Interviewer: What surface does this 71-residue minibinder cover on its target, a DNA-binding response regulator from Actinomycetes?

The target sequence is: MRVLLVEDEPDLREVVAAGLKAAGYAVDGAHDWPEADFLLDLNAYDCVVLDRMLPSGDTLPALEHRRRSGWTTPVLCLTALHTLSDRVDGFRSGADDYLPKPFAMEELVMRVGSLARRAGNRLPVHLRHADLELDAARREVRRDGILLTLTHKEYAVLRHLLVHRETVVTRAALVEHCWDEMADPVSNVVDAVVAGLRRKLGPPQLIRTVRGHGFLLGGEDDGNGDDGDAPAHGRPGGRRAPR

The starting binder is: PSDLERLEEAAKRGEATIESILEYFARNAESEAEIYQVLKDNPPYLRRKFSNREIYNLYLEAKRRLREKQQ

The two are predicted to dock like this:
Amino acid sequence: MRVLLVEDEPDLREVVAAGLKAAGYAVDGAHDWPEADFLLDLNAYDCVVLDRMLPSGDTLPALEHRRRSGWTTPVLCLTALHTLSDRVDGFRSGADDYLPKPFAMEELVMRVGSLARRAGNRLPVHLRHADLELDAARREVRRDGILLTLTHKEYAVLRHLLVHRETVVTRAALVEHCWDEMADPVSNVVDAVVAGLRRKLGPPQLIRTVRGHGFLLGGEDDGNGDDGDAPAHGRPGGRRAPR
Amino acid sequence: PSDLERLEEAAKRGEATIESILEYFARNAESEAEIYQVLKDNPPYLRRKFSNREIYNLYLEAKRRLREKQQ
């Protein structure tokens, strides 16, 4: 899970970031709304912790503007303002929850967790290979426990390669499953994304090029992996689909 | 090879520097939208070498240089 923390006060930003990191979140910091707005277009976040008052002023108008353009990321608004009218204004502007200052870190962490998971949505899938872990519910990828920041295309390609681990995936298959525009199946666009993945994953390399055929996520590590067990009593599982 | 292809290849090898990226924008970008789009495409290399704040400051500096060039 990745959280953007938007707070101009450096001591509070450090304390909140540390609390969220201790709870297992990846945390990016922004000091004001213009930086936050830039990072929101650059990275994917599962929740935003947003101070209502920043050097650029009240952030609620900016939040409302982004919501009107179709942005749906959950927002926890922090504020010194406590009135019912202030909370109603926050929800009307697009905040999903509101936390008055001062707050307990445990309460902030609990509210972030609730927002990131959103009631009524179950997202069950964990994918693993060697020291690589993908949590589809949180859109998190870790290599040797280190959280990686992937683009939407990098995440989609990696997820597809993990679903088909130990099997060669053609460039055409990656285009079909990961791109919504017409792309030449033999074009360099897939190779550029895979090169980015290799760089972010680091050594030892998990993604191999199979010349003339495509890409393979796998290695010489044993294929007798962890207990990602089949459901008890033979229930159909999604991972059983043939290649 | 185009200047963009050179930048992308240097970025893939971890050889791009802040100043080399700024020089690319100075020669090739005609609008703030072009600068934004190149950085938004999020070349895989930038995330491993530069922090989010460094990339944001690069964006601000590239915009500043573009505005001065167009005055």

Designer: Mainly one face of a target helix, where hydrophobic P34, F38 and L39 lie beside acidic E35 and D41, with D28, H31 and N43 nearby. The binder meets it with helices 3 and 4. All the structures and effects here come from computation, not from experiment.

Interviewer: The first step is R47M, in binder helix 3, where the arginine hydrogen-bonds to target N43. What happens?

Designer: Predicted binding is improved, and this becomes the running best. M47 has no lasting contact, but the binder shifts and its N52 gains a backbone hydrogen bond with target E181. The benefit may come from that repositioning.

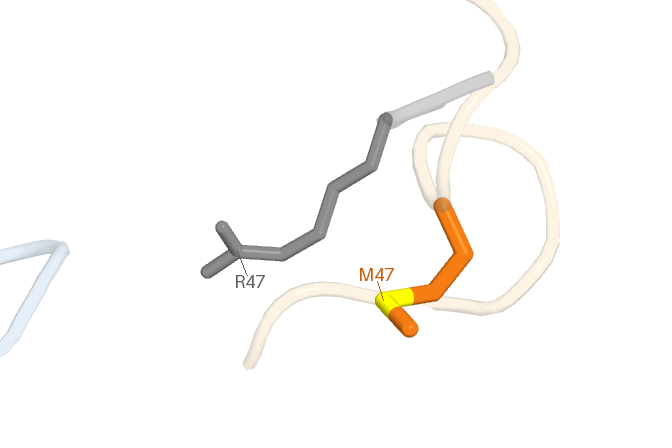
R47M, with the old binder laid onto the new pose, the old side chain gray and the new one orange; target residues, blue in close-ups, are too distant to appear here. These views use one predicted model apiece and draw its polar contacts as dashes; the text counts only contacts that most of the models share.

Interviewer: K40E reverses a charge in helix 3, where the lysine only grazes target D41 and L42. How does it fare?

Designer: It is a far poorer predicted binder, so K40 stays. The variant can't be placed reliably, which leaves its contacts unknown. A plausible cause is repulsion between the new glutamate and target D41.

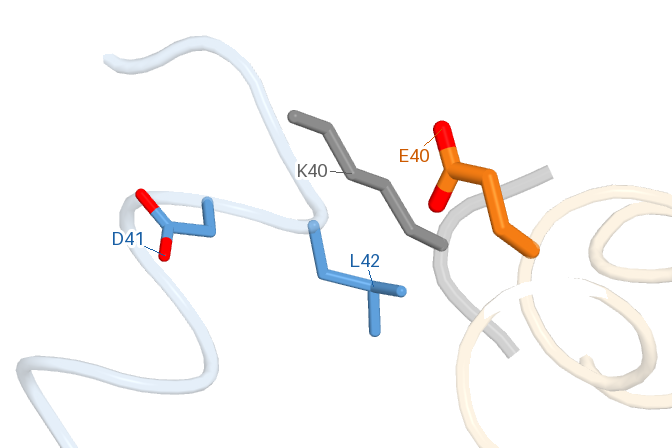
K40E laid onto the earlier design's pose, with target D41 and L42.

Interviewer: Binder S51, in the loop before helix 4, rests against target M182. What does S51N do?

Designer: It comes out behind in the prediction and is dropped. No dependable arrangement of the complex emerges. Perhaps serine's small polar side chain suits this turn better than a larger amide.

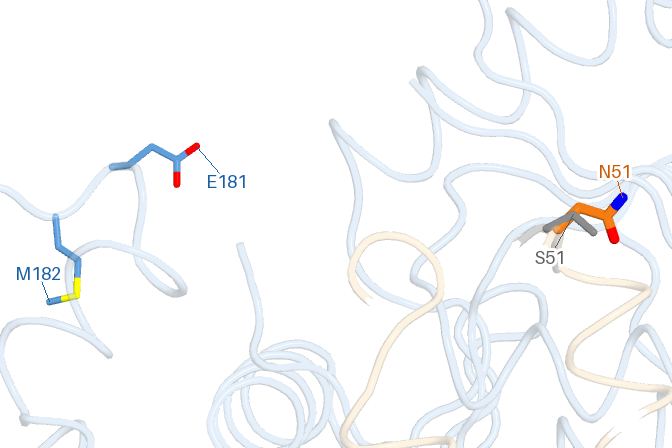
S51N, with target E181 and M182.

Interviewer: And S51K, putting a long, positive side chain at that same contact with target M182?

Designer: Predicted binding is reduced, and serine stays. Lysine might be expected to pair with nearby target E181, but the binder's placement is too uncertain to show that. The loop's shape may matter more than an added charge.

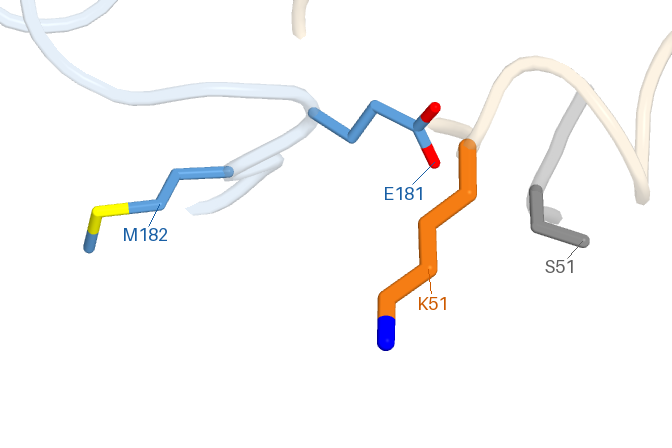
S51K, with target E181 and M182.

Interviewer: The next step combines R53S, Y56F and Y59W in helix 4. R53 lies against target H31, hydrogen-bonds to it and forms a salt bridge with E35. Y56 covers target P34, E35 and F38, and Y59 also meets F38.

Designer: This one falls far behind the running best in the prediction, with no trustworthy pose. Serine is too short to replace arginine's contacts and has no charge, while tryptophan might crowd target F38. With three swaps together, I can't assign the loss to one.

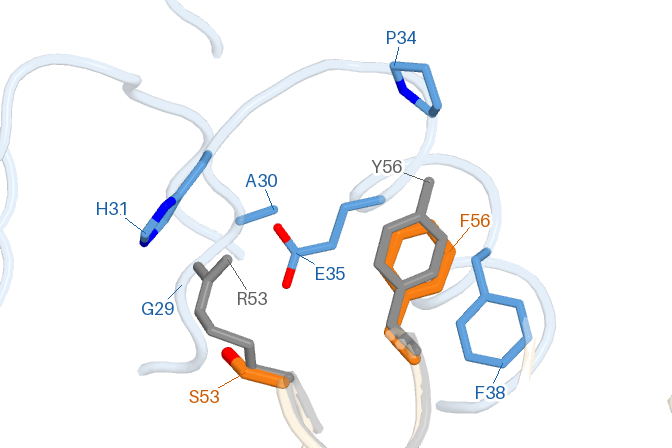
Y56F and R53S laid onto the earlier design's pose, with target G29, A30, H31, P34, E35 and F38.

Interviewer: What about R48N? That helix 3 arginine just brushes target E176 and A183.

Designer: Predicted binding is greatly reduced, so R48 is retained. The variant has no settled position on the target, and such faint original contacts don't explain so large a loss. Asparagine favors helices less than arginine does, which could contribute.

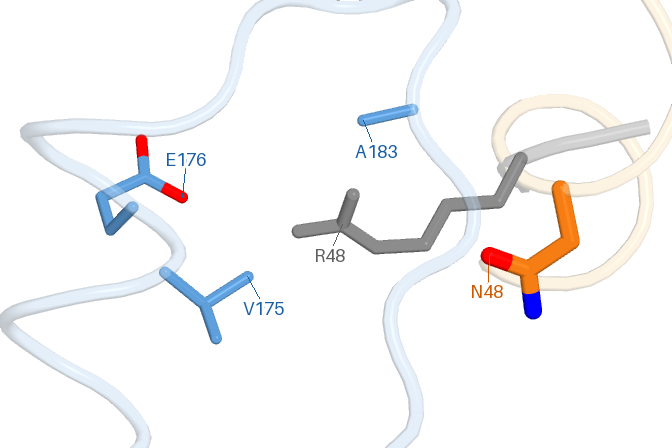
R48N laid onto the earlier design's pose, with target V175, E176 and A183.

Interviewer: Binder N52, in helix 4, hydrogen-bonds to target D28 and E181 and sits against target L39 and E181. What comes of N52W?

Designer: A much poorer predicted binder, which is set aside. Its contacts can't be read with confidence. The bulky indole ring may simply not fit the space around target D28 and L39.

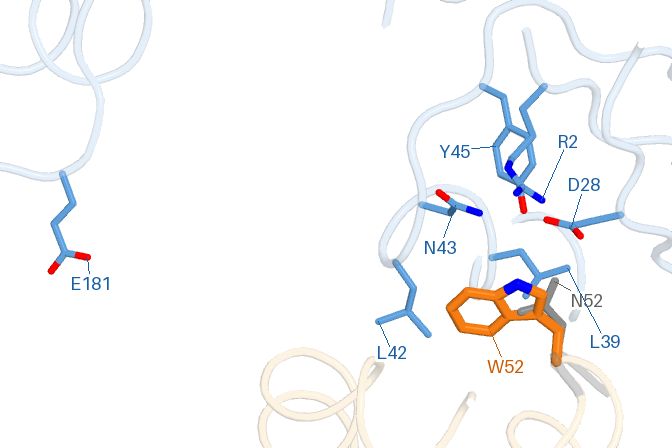
N52W, with target R2, D28, L39, L42, N43, Y45 and E181.

Interviewer: Now S51K, R53L and Y59I come together. The old residues touch target M182, target H31 and E35, and target F38, respectively.

Designer: The combination comes out far behind in the prediction and finds no reliable placement. S51K is already unfavorable alone. Beyond that, leucine can't form the salt bridge to target E35, and isoleucine removes a ring beside F38, so any of them may contribute.

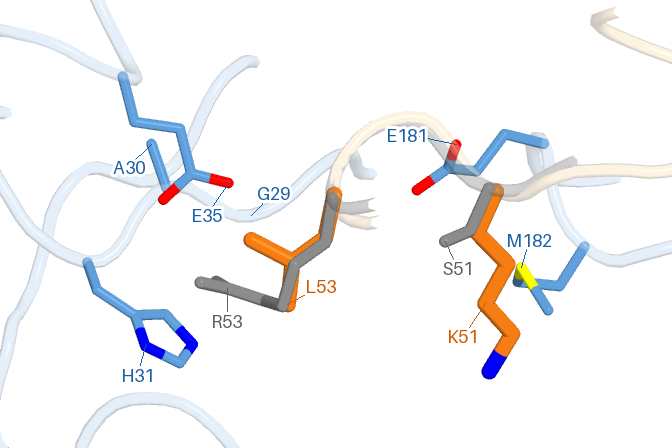
R53L and S51K laid onto the earlier design's pose, with target G29, A30, H31, E35, E181 and M182.

Interviewer: S51G removes the side chain that meets target M182 altogether. What is the result?

Designer: Predicted binding is reduced, and the running best still carries only R47M. The pose is uncertain, but glycine may loosen the loop as well as giving up the contact. Serine outperforms both larger and smaller replacements, so bulk alone isn't the explanation.

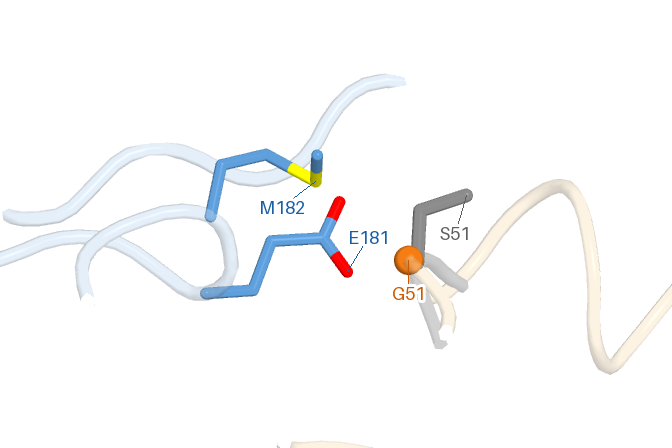
S51G laid onto the earlier design's pose, with target E181 and M182.

Interviewer: Next are Y36K and P43F in helix 3, with N52L in helix 4. Y36 touches target F38 and D41 and hydrogen-bonds to D41. P43 has no consistent contact, and N52 has its hydrogen bonds to target D28 and E181 and its contact with target L39.

Designer: This is a better predicted binder, and all three swaps enter the running best. The pose shifts. K36 forms a salt bridge with target D41 and touches L42, F43 lies against target L42 and N43, and L52 meets target D28 and L39. Binder K40 also settles against target L42.

The added charge pairing and hydrophobic contact probably outweigh the lost hydrogen bonds, though no single swap can take the credit. At least in this setting, position 52 needn't be polar.

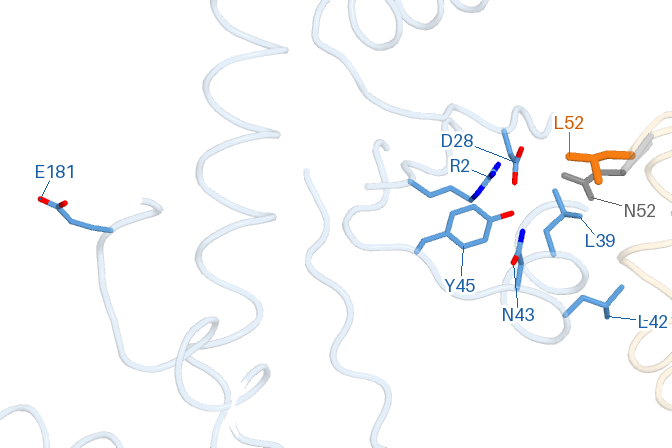
N52L, with target R2, D28, L39, L42, N43, Y45 and E181.

Interviewer: M47R then restores the original arginine, replacing a methionine that makes no regular contact. How does that compare?

Designer: It comes out ahead in the prediction and is kept. R47 now forms a salt bridge with target D28, despite the like charge of target R2 nearby, while binder K36 loses its contact with target L42. In the starting design, this arginine meets target N43 instead. The intervening swaps and shifts seem to give it a better partner, so a residue's value can depend on the rest of the interface.

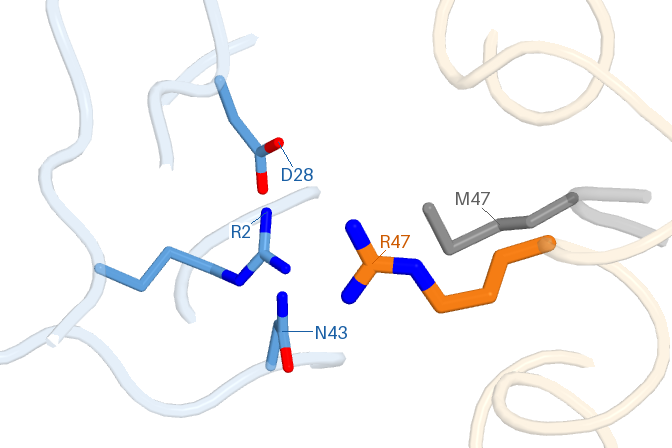
M47R, with target R2, D28 and N43.

Interviewer: Take R47E, R53K and Y56I. R47 pairs with target D28, R53 touches target H31 and pairs with E35, and Y56 covers target P34, E35 and F38.

Designer: Predicted binding is sharply reduced, and none is carried forward. Without a credible pose I can only infer why. Glutamate could repel target D28, lysine may not reproduce arginine's flat contact with target H31, and isoleucine lacks the broad face of a ring.

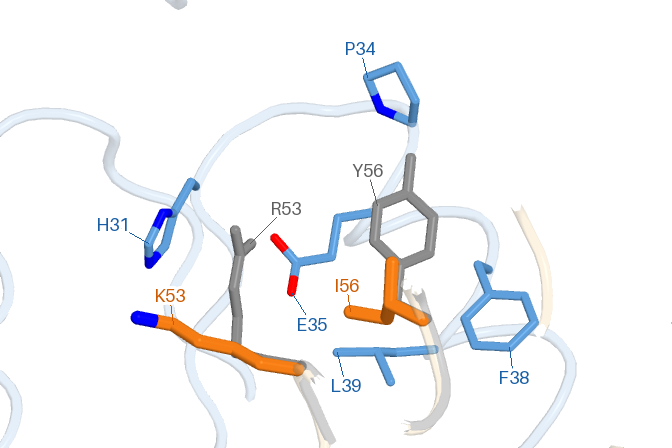
Y56I and R53K laid onto the earlier design's pose, with target H31, P34, E35, F38 and L39.

Interviewer: What about L39Y, K40M and L52Q? The binder's L39, in helix 3, touches target F38, its K40 touches target L42, and its L52 touches target D28 and L39.

Designer: That is a far poorer predicted binder, so the running best stands. How it would sit is unclear. Tyrosine may be too large beside target F38, methionine removes a positive charge near an acidic surface, and glutamine makes a hydrophobic contact polar. This step doesn't separate those possibilities.

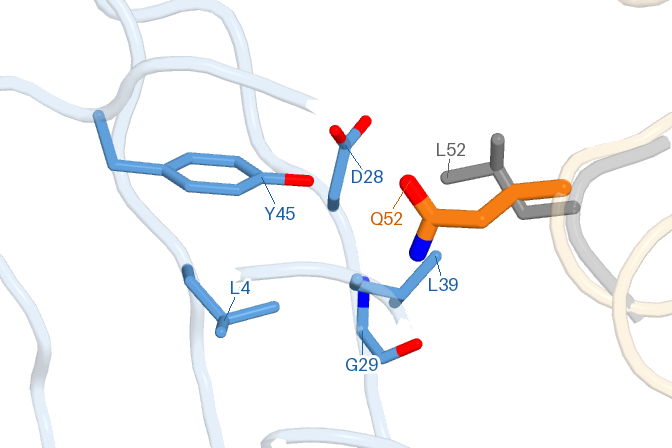
L52Q laid onto the earlier design's pose, with target L4, D28, G29, L39 and Y45.

Interviewer: Another step combines I21F, A33E, Y56F and Y59F. I21 in helix 2 and A33 in helix 3 have no persistent target contact. Y56 lies over target P34, E35 and F38, and Y59 against F38.

Designer: Predicted binding is improved, and all four are kept. F56 and F59 touch the same residues as the tyrosines, while F21 and E33 still make no lasting contact, so the contacts don't explain the gain. Losing the hydroxyls may suit the hydrophobic patch, or the other swaps may affect the binder's own fold. It does suggest that Y56F isn't the main problem in its earlier combination with R53S and Y59W.

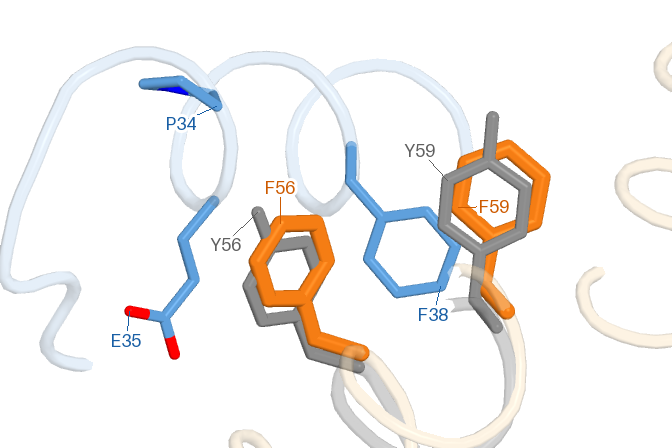
Y56F and Y59F, with target P34, E35 and F38.

Interviewer: L39W replaces the binder leucine that touches target F38. How does that fare?

Designer: It comes out far behind in the prediction, so leucine stays. Yet W39 touches both target F38 and L42, and binder F43 gains a contact with target L39. Those additions don't account for the loss. The large ring may strain the fit between the helices, which would also be consistent with the combination containing L39Y.

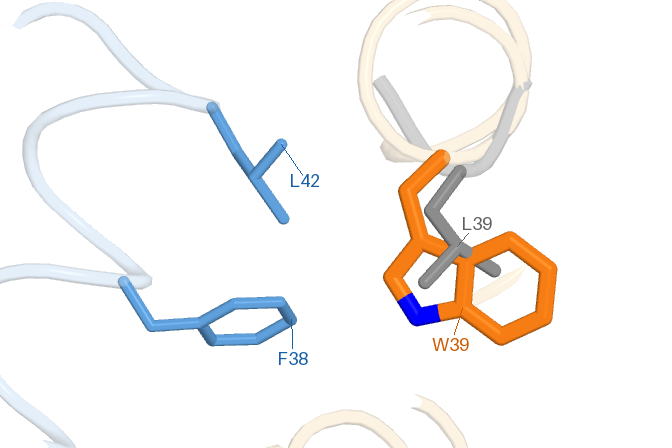
Binder swap L39W, with target F38 and L42.

Interviewer: Which design is best overall?

Designer: The one carrying I21F, A33E, Y36K, P43F, N52L, Y56F and Y59F, with position 47 back at arginine. It is a far better predicted binder than the start, and its interface is modelled with confidence.

Its sequence is: PSDLERLEEAAKRGEATIESFLEYFARNAESEEEIKQVLKDNFPYLRRKFSLREIFNLFLEAKRRLREKQQ

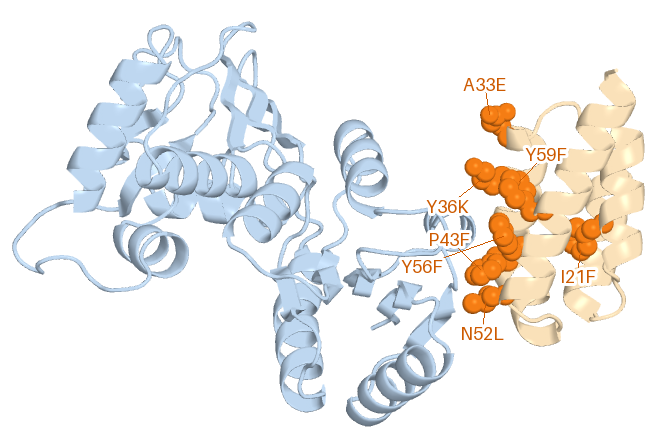
The whole final complex, with the target pale blue, the binder pale orange and the side chains that differ from the start as orange spheres.

Interviewer: So what does this target want from a binder?

Designer: The predictions favor a hydrophobic center with positive charges around it. Binder L39, I55, F56 and F59 surround target F38, with phenylalanine sufficient at 56 and 59. Binder F43 and the side chains of K36 and K40 cover target L42, and a medium-sized leucine at 52 meets target L39. At the edges, binder K36 pairs with target D41, R47 with target D28, and R53 with target E35 while also hydrogen-bonding to target H31.

They also favor keeping the binder's serine at 51 and arginine at 48. They disfavor glutamate at 40 and tryptophan at 39 or 52. Replacing R53, making 47 acidic, or removing the rings at 56 and 59 looks risky too, though that evidence comes only from combined swaps.